Side-chain substitutions in a nanobody against a phage DUF7253 protein

The target was a DUF7253 domain-containing protein, possibly a single domain of it, from an unclassified Caudoviricetes phage. The site lay mainly across a short helical stretch and a nearby strand, with a mix of hydrophobic and charged side chains.

Target sequence: MRYIGEIGFAETRETSPGIWQEVITPRRYRGTVRTASRRYNDGDYVNGSLKTNAVISIVGDDYAFKYLFAIRWCMWMNTLWTVAYVDVKRPRIELTLGDRYNVQNGG

Starting nanobody: QVQLVESGGGLVQPGRSLRLSCAASGYTGKNYLGAWYRQAPGKQRELVASILSDGGAYYADSVKGRFTISRDNGKNTVYLQMNSLKPEDTAVYYCNVQVRAYWGQGTQVTVSS

Co-folded model of the target and the binder:
Amino acid sequence: MRYIGEIGFAETRETSPGIWQEVITPRRYRGTVRTASRRYNDGDYVNGSLKTNAVISIVGDDYAFKYLFAIRWCMWMNTLWTVAYVDVKRPRIELTLGDRYNVQNGG
Amino acid sequence: QVQLVESGGGLVQPGRSLRLSCAASGYTGKNYLGAWYRQAPGKQRELVASILSDGGAYYADSVKGRFTISRDNGKNTVYLQMNSLKPEDTAVYYCNVQVRAYWGQGTQVTVSS
């Protein structure tokens, strides 16, 4: 199945003099998506957590290869997901999605 | 649980070399990704070098040509060879594996006359 979506990369910016904070910059990528088989009952809403078995294979660019350790989320099914595991198979980057990404704020 | 131990830092004169090691215990993955970051006092933590599962390596412009990242998958260890050290390389150096960041104590590198 075709994938077109955004991947959130962390950048650190000086938001006030002497104060550095992480800002997420989305970047758009294309590729394919596949669903891994489930082996146990993990599709339930446990404590409000939605689950996915998706593996996203994007066509990487120089930025993605250089900054893949800065990935915080991958958009899939109109939802932001953490990335549990990454494998590099040039020109592709395979992203195994983890739990739903939760945006944290100051309080 | 993955545990990371950085080592190999120290105080050296400009132009000298150091080799940093990052031993990852508890990691069982086949496709070992590794990265080194550094943080100087009052500055943000920055990416220094990374090595990807296919062996591709990436470097910050400020260290390109002087630093070399490598790995030994048999020992779950990532190395950073730092040559031609400069005072601006003074920082605490941290390693990371895969996209999940585990931040240990780091290893101090001080480059001073």

All structures and binding outcomes here were computed, and none was measured. Nanobody residues are numbered sequentially along the chain. Each round altered the parent sequence, meaning the best binder so far.

Round 1. With leucine in place of Asn31, valine in place of Tyr58 and proline in place of Asn96, the variant was predicted to bind far less strongly. It could not be placed reliably on the target. In the parent, Asn31 of CDR1 had hydrogen-bonded to target Asp87, while Tyr58 of CDR2 had covered target Phe65 and Lys66 and hydrogen-bonded to Arg90. Neither replacement could make those bonds, and proline may have distorted the base of CDR3.

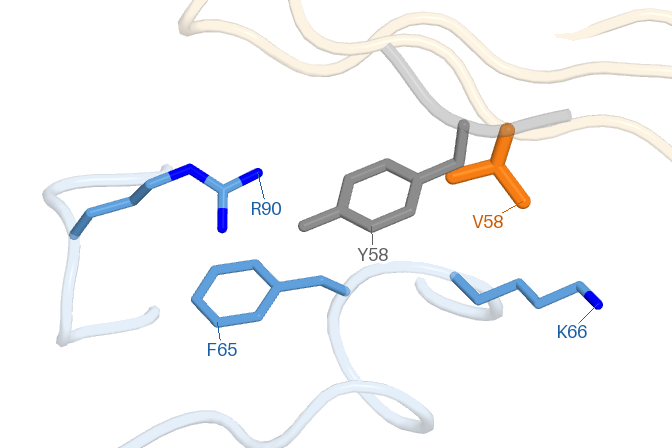
Valine in place of Tyr58 near target Phe65, Lys66 and Arg90, with the old side chain gray, the new one orange and target residues blue. In every panel, a dashed line is a polar contact in that particular model; only those that persist from model to model count as bonds in the text.

Round 2. With tryptophan in place of Gly34, isoleucine in place of Leu52 and glutamate in place of Val99, predicted affinity came out far behind the parent sequence. No dependable pose emerged. Val99 of CDR3 had rested against target Leu68, Val83 and Val86, an unwelcoming patch for a charge. Tryptophan's bulk, or reshaping Leu52 beside target Phe65 and Val88, could also have contributed.

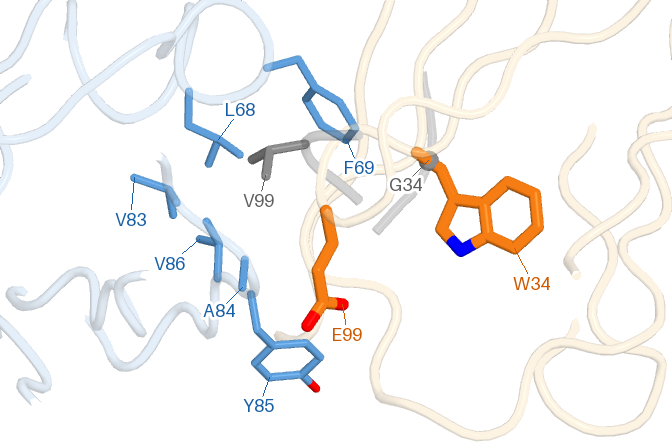
Glutamate in place of Val99 and tryptophan in place of Gly34, laid onto the parent's pose near target Leu68, Phe69, Val83 and Val86.

Round 3. The variant with asparagine in place of Ser53 was a keeper, predicted to bind better. Like serine, this CDR2 asparagine hydrogen-bonded to target Asp87 and the Val88 backbone, but it also packed against Val88. The binder's Asn31 gained a backbone hydrogen bond to target Tyr85. The larger side chain apparently improved the fit without sacrificing polar contacts.

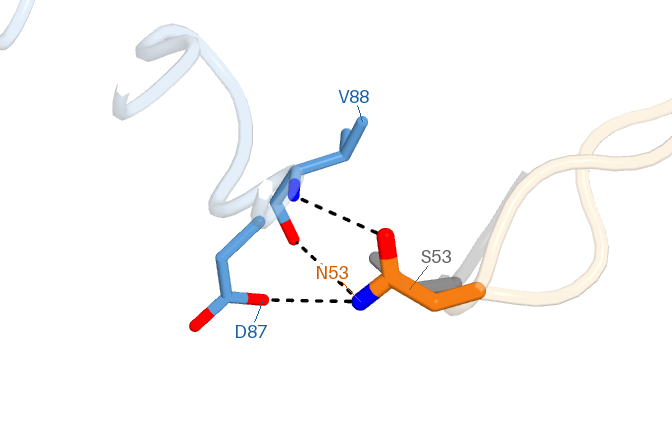
Asparagine in place of Ser53, with target Asp87 and Val88.

Round 4. Given valine in place of Arg100, the binder was expected to bind worse. This CDR3 arginine had only grazed target Ala84, whereas valine sat against it, so the contacts did not explain the decline.

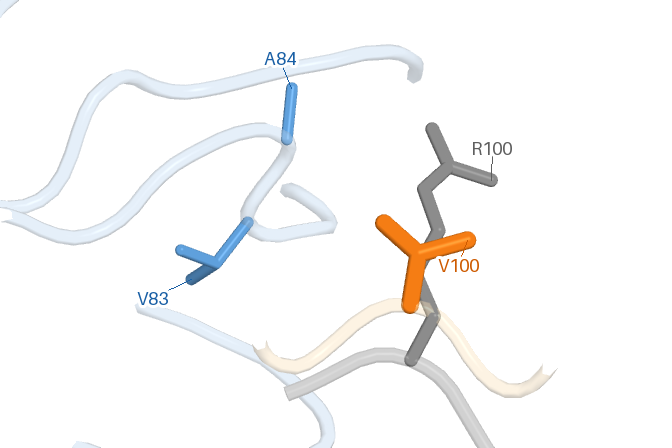
Valine in place of Arg100, with target Val83 and Ala84.

Round 5. With asparagine in place of Leu33, alanine in place of Gly34 and valine in place of Gly56, the binder outperformed the parent sequence in the prediction and replaced it. In CDR1, Asn33 kept leucine's contact with target Phe69, reached Leu68 and hydrogen-bonded to the Val86 backbone, while position 34 still only brushed Phe69. In CDR2, Val56 lay against target Arg90, which glycine had scarcely reached. These gains seemingly outweighed the binder's loss of Asn31 hydrogen bonds to target Tyr85 and Asp87, though no substitution could be credited alone.

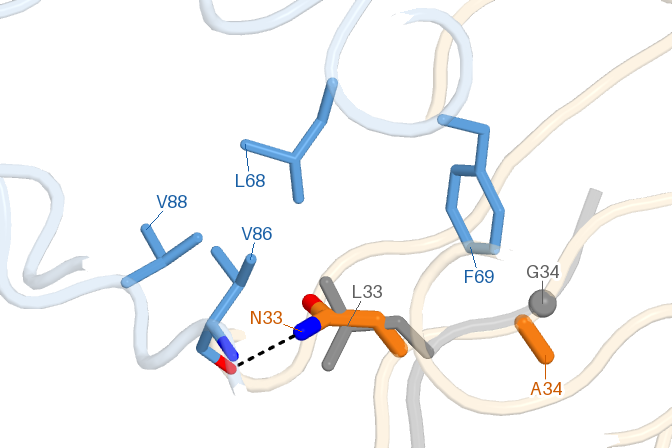
Asparagine in place of Leu33 and alanine in place of Gly34, with target Leu68, Phe69, Val86 and Val88.

Round 6. The variant with valine in place of Asn96 was predicted to bind about as strongly as the parent sequence, which was retained. Both side chains lay against target Phe69, suggesting that this contact tolerated either a polar or a nonpolar partner.

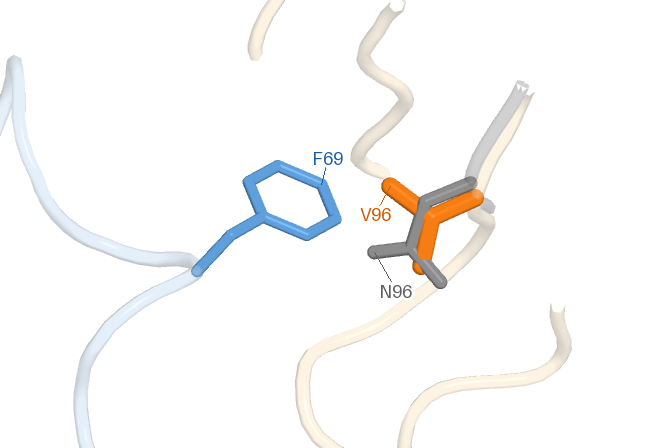
Valine in place of Asn96, with target Phe69.

Round 7. With asparagine in place of Asp54, computed affinity fell far behind the parent's. The variant had no trustworthy pose. This CDR2 aspartate had lain against target Arg90 and formed a salt bridge with it. Asparagine has nearly the same shape but no charge, so the charge was probably what mattered.

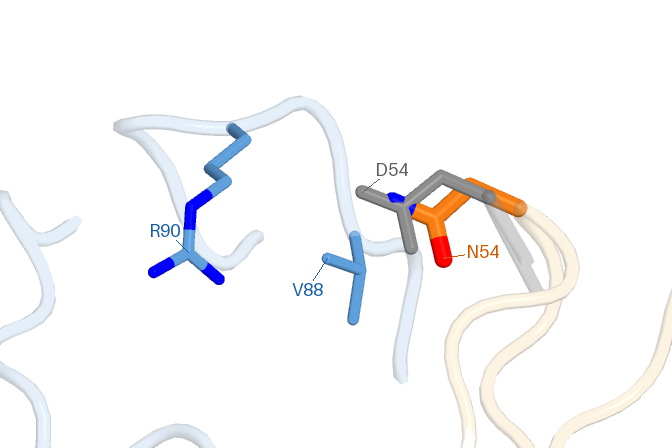
Asparagine in place of Asp54, with target Val88 and Arg90.

Round 8. The variant with valine in place of Asn96, asparagine in place of Arg100 and lysine in place of Ala101 was kept, with better predicted binding. By now, the binder's Arg100 had come to lie against target Arg72, pairing two positive charges. Asn100 instead hydrogen-bonded to the target's Phe69 backbone. Val96 still met Phe69, and position 101 made no lasting contact before or after. The new bond and reduced repulsion plausibly helped, but Asn100 was not isolated, and removing the arginine had not sufficed in round 4.

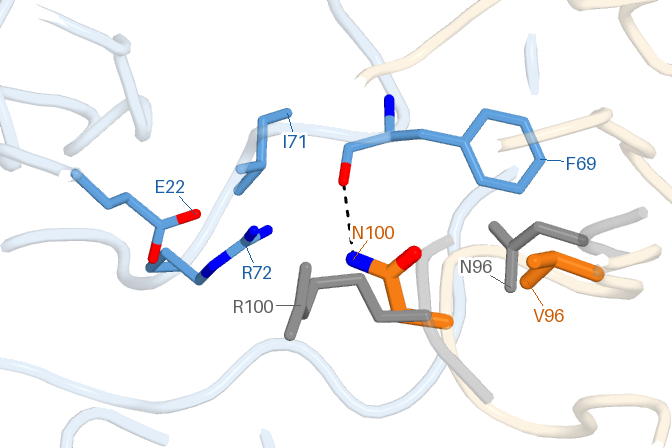
Asparagine in place of Arg100 and valine in place of Asn96, with target Glu22, Phe69, Ile71 and Arg72.

Round 9. With leucine in place of Gly29, the binder was expected to bind about equally well, and the parent sequence stayed. Neither residue at this CDR1 position consistently reached the target, so the added hydrophobic surface presumably went unused.

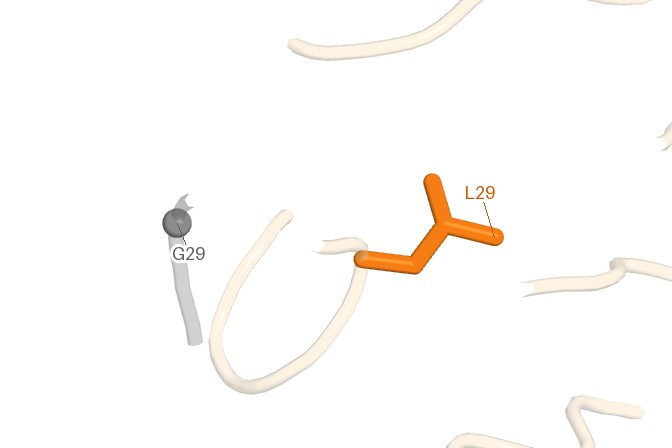
Leucine in place of Gly29, with the parent laid onto the new pose and no target residue close enough to draw.

Round 10. With glycine in place of Ser50, serine in place of Asn53 and asparagine in place of Asp54, the binder underperformed the parent by a wide predicted margin. Its placement was uncertain. In CDR2, Ser50 had touched target Phe69, and the return to serine at 53 undid round 3. Losing the salt bridge to target Arg90 may have been enough by itself, as in round 7.

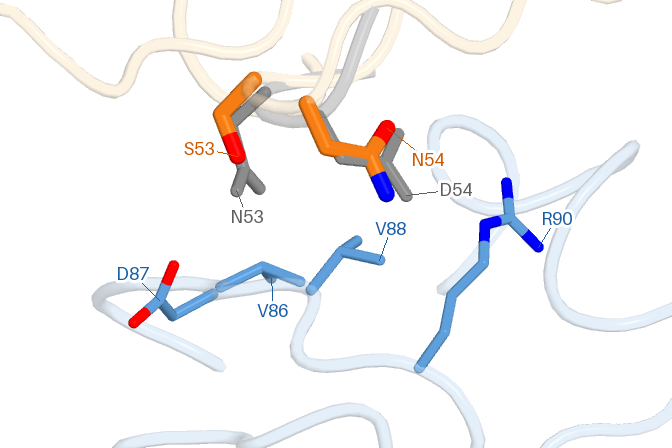
Serine in place of Asn53 and asparagine in place of Asp54, laid onto the parent's pose near target Asp87, Val88 and Arg90.

Round 11. Carrying isoleucine in place of Asp54, serine in place of Tyr58 and histidine in place of Tyr59, the variant was expected to bind much less strongly. It did not settle into a credible pose. Tyr59 had only skimmed target Lys66, so the likelier causes were the loss of both the charge and the tyrosine that had held target Arg90.

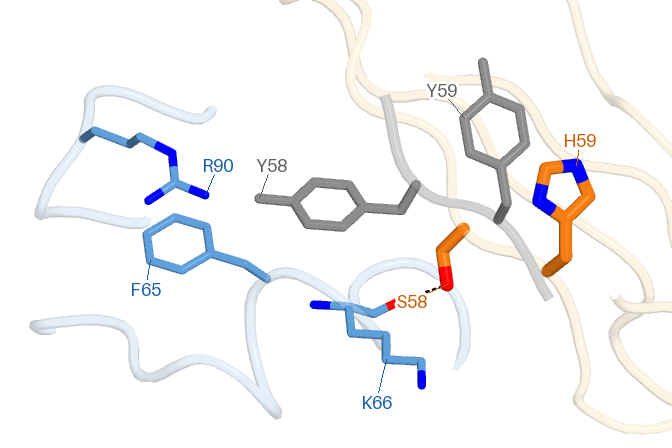
Serine in place of Tyr58 and histidine in place of Tyr59, with target Phe65, Lys66 and Arg90.

Round 12. With glycine in place of Asn31, aspartate in place of Asn53 and aspartate in place of Asn100, predicted affinity came out behind the parent's. Gly31 gained a backbone hydrogen bond to target Tyr85, and Asp100 traded the bond to the target's Phe69 backbone for a salt bridge with Arg72. However, Asp53 put a negative charge beside target Asp87, where asparagine had made a hydrogen bond. That repulsion may have outweighed the gains.

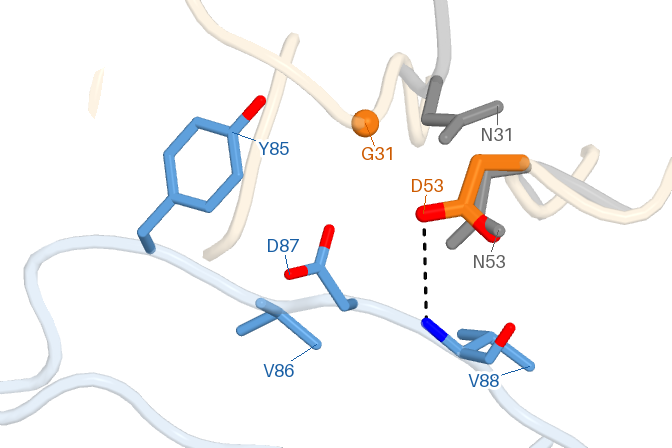
Aspartate in place of Asn53 and glycine in place of Asn31, with target Tyr85, Val86, Asp87 and Val88.

Round 13. The variant with phenylalanine in place of Leu52, phenylalanine in place of Tyr58 and leucine in place of Tyr59 was dropped, predicted to bind far worse. Phe52 kept target Leu68 and Val88 but exchanged Phe65 for Phe69. Phe58 retained only target Lys66, losing Phe65 and, without a hydroxyl, the bond to Arg90. The binder's Asp61 also lost its salt bridge to target Lys66. These losses probably added up.

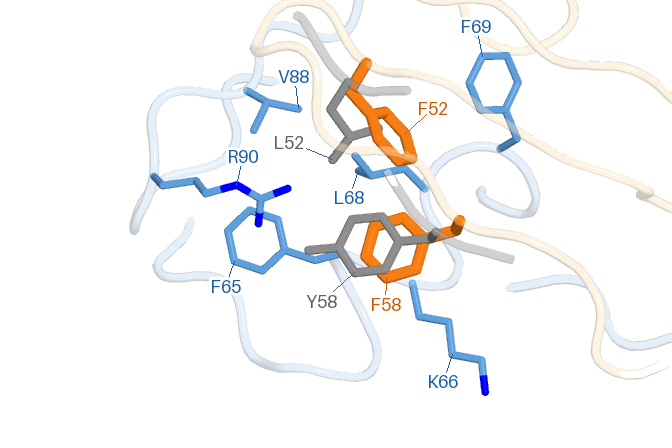
Phenylalanine in place of both Leu52 and Tyr58, with target Phe65, Lys66, Leu68, Phe69, Val88 and Arg90.

Round 14. Given lysine in place of Tyr32, the binder was expected to bind about equally well, leaving the parent sequence unchanged. Neither side chain at this CDR1 position engaged the target steadily, which probably explained the tolerance.

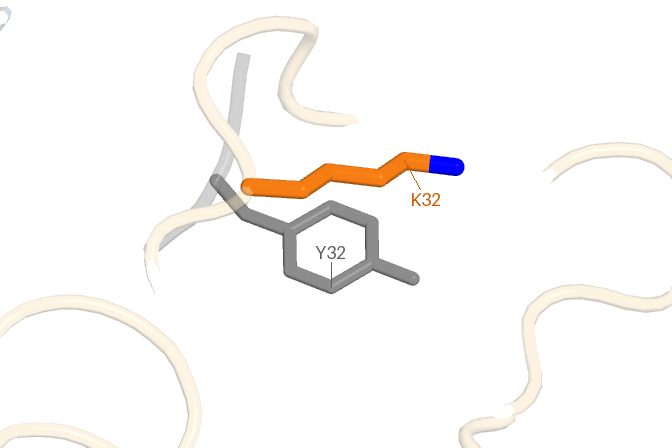
Lysine in place of Tyr32, with no target residue close enough to draw.

Round 15. With phenylalanine in place of Asn31, leucine in place of Tyr58 and leucine in place of Gln98, the binder badly underperformed the parent in the prediction. Position 31 stayed clear of the target. Leu58 kept target Phe65 but lost Lys66 and Arg90, while Leu98 in CDR3 gave up glutamine's contact with target Tyr85. Greater hydrophobicity apparently could not replace those specific contacts.

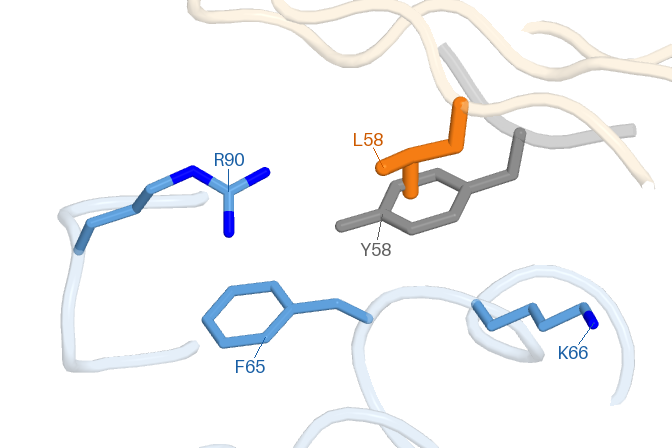
Leucine in place of Tyr58, with target Phe65, Lys66 and Arg90.

Round 16. The variant with isoleucine in place of Tyr58 was predicted to bind less strongly and was set aside. Isoleucine touched target Lys66 but lost Phe65 and the hydrogen bond to Arg90, and the binder's framework Tyr37 lost its bond to the target's Phe69 backbone. Made alone, this substitution suggested that tyrosine's ring and hydroxyl suited the site, consistent with every earlier replacement there.

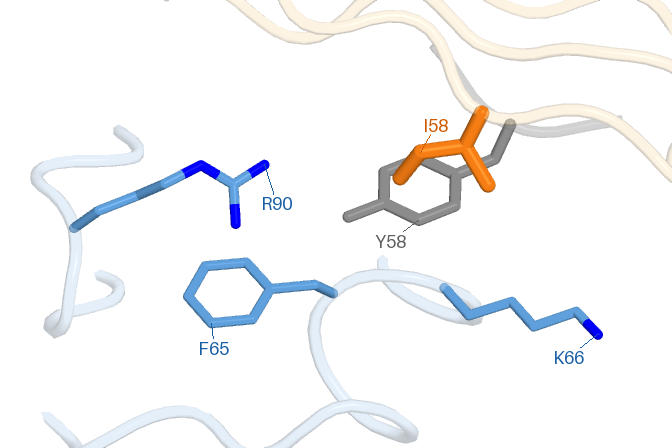
Isoleucine in place of Tyr58, with target Phe65, Lys66 and Arg90.

The best design was that of round 8, which also carried the substitutions from rounds 3 and 5. It was predicted to bind far better than the starting nanobody, with moderate confidence in the modelled interface.

Final nanobody: QVQLVESGGGLVQPGRSLRLSCAASGYTGKNYNAAWYRQAPGKQRELVASILNDGVAYYADSVKGRFTISRDNGKNTVYLQMNSLKPEDTAVYYCVVQVNKYWGQGTQVTVSS

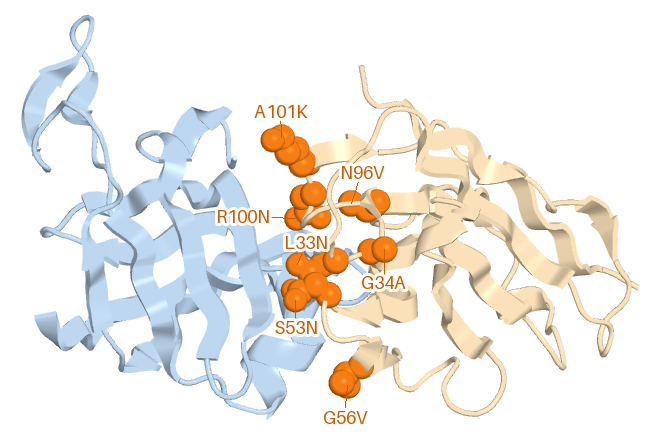
The whole final complex, with the target pale blue, the binder pale orange and side chains that differ from the start as orange spheres.

The predictions favored a binder that held target Arg90 with a negative charge at position 54 and a tyrosine at 58, whose ring also covered target Phe65 and Lys66. At 53 they favored a neutral amide that could bond to target Asp87 and the Val88 backbone. The target's hydrophobic patch of Leu68, Phe69, Val86 and Val88 was met by the binder's Leu52 and Val99, with Ala35, Tyr37, Leu47, Ser50 and Val96 around Phe69. Asparagines at 33 and 100 bonded to the target backbone, and Val56 flanked Arg90, though these arrived only in combinations. Binder positions 29, 32 and 96 tolerated leucine, lysine and valine, respectively. The predictions argued most directly against neutralizing Asp54, replacing Tyr58 or putting valine at 100, and more tentatively against negative charges at 53 or 99 and extra bulk at 34 or 52.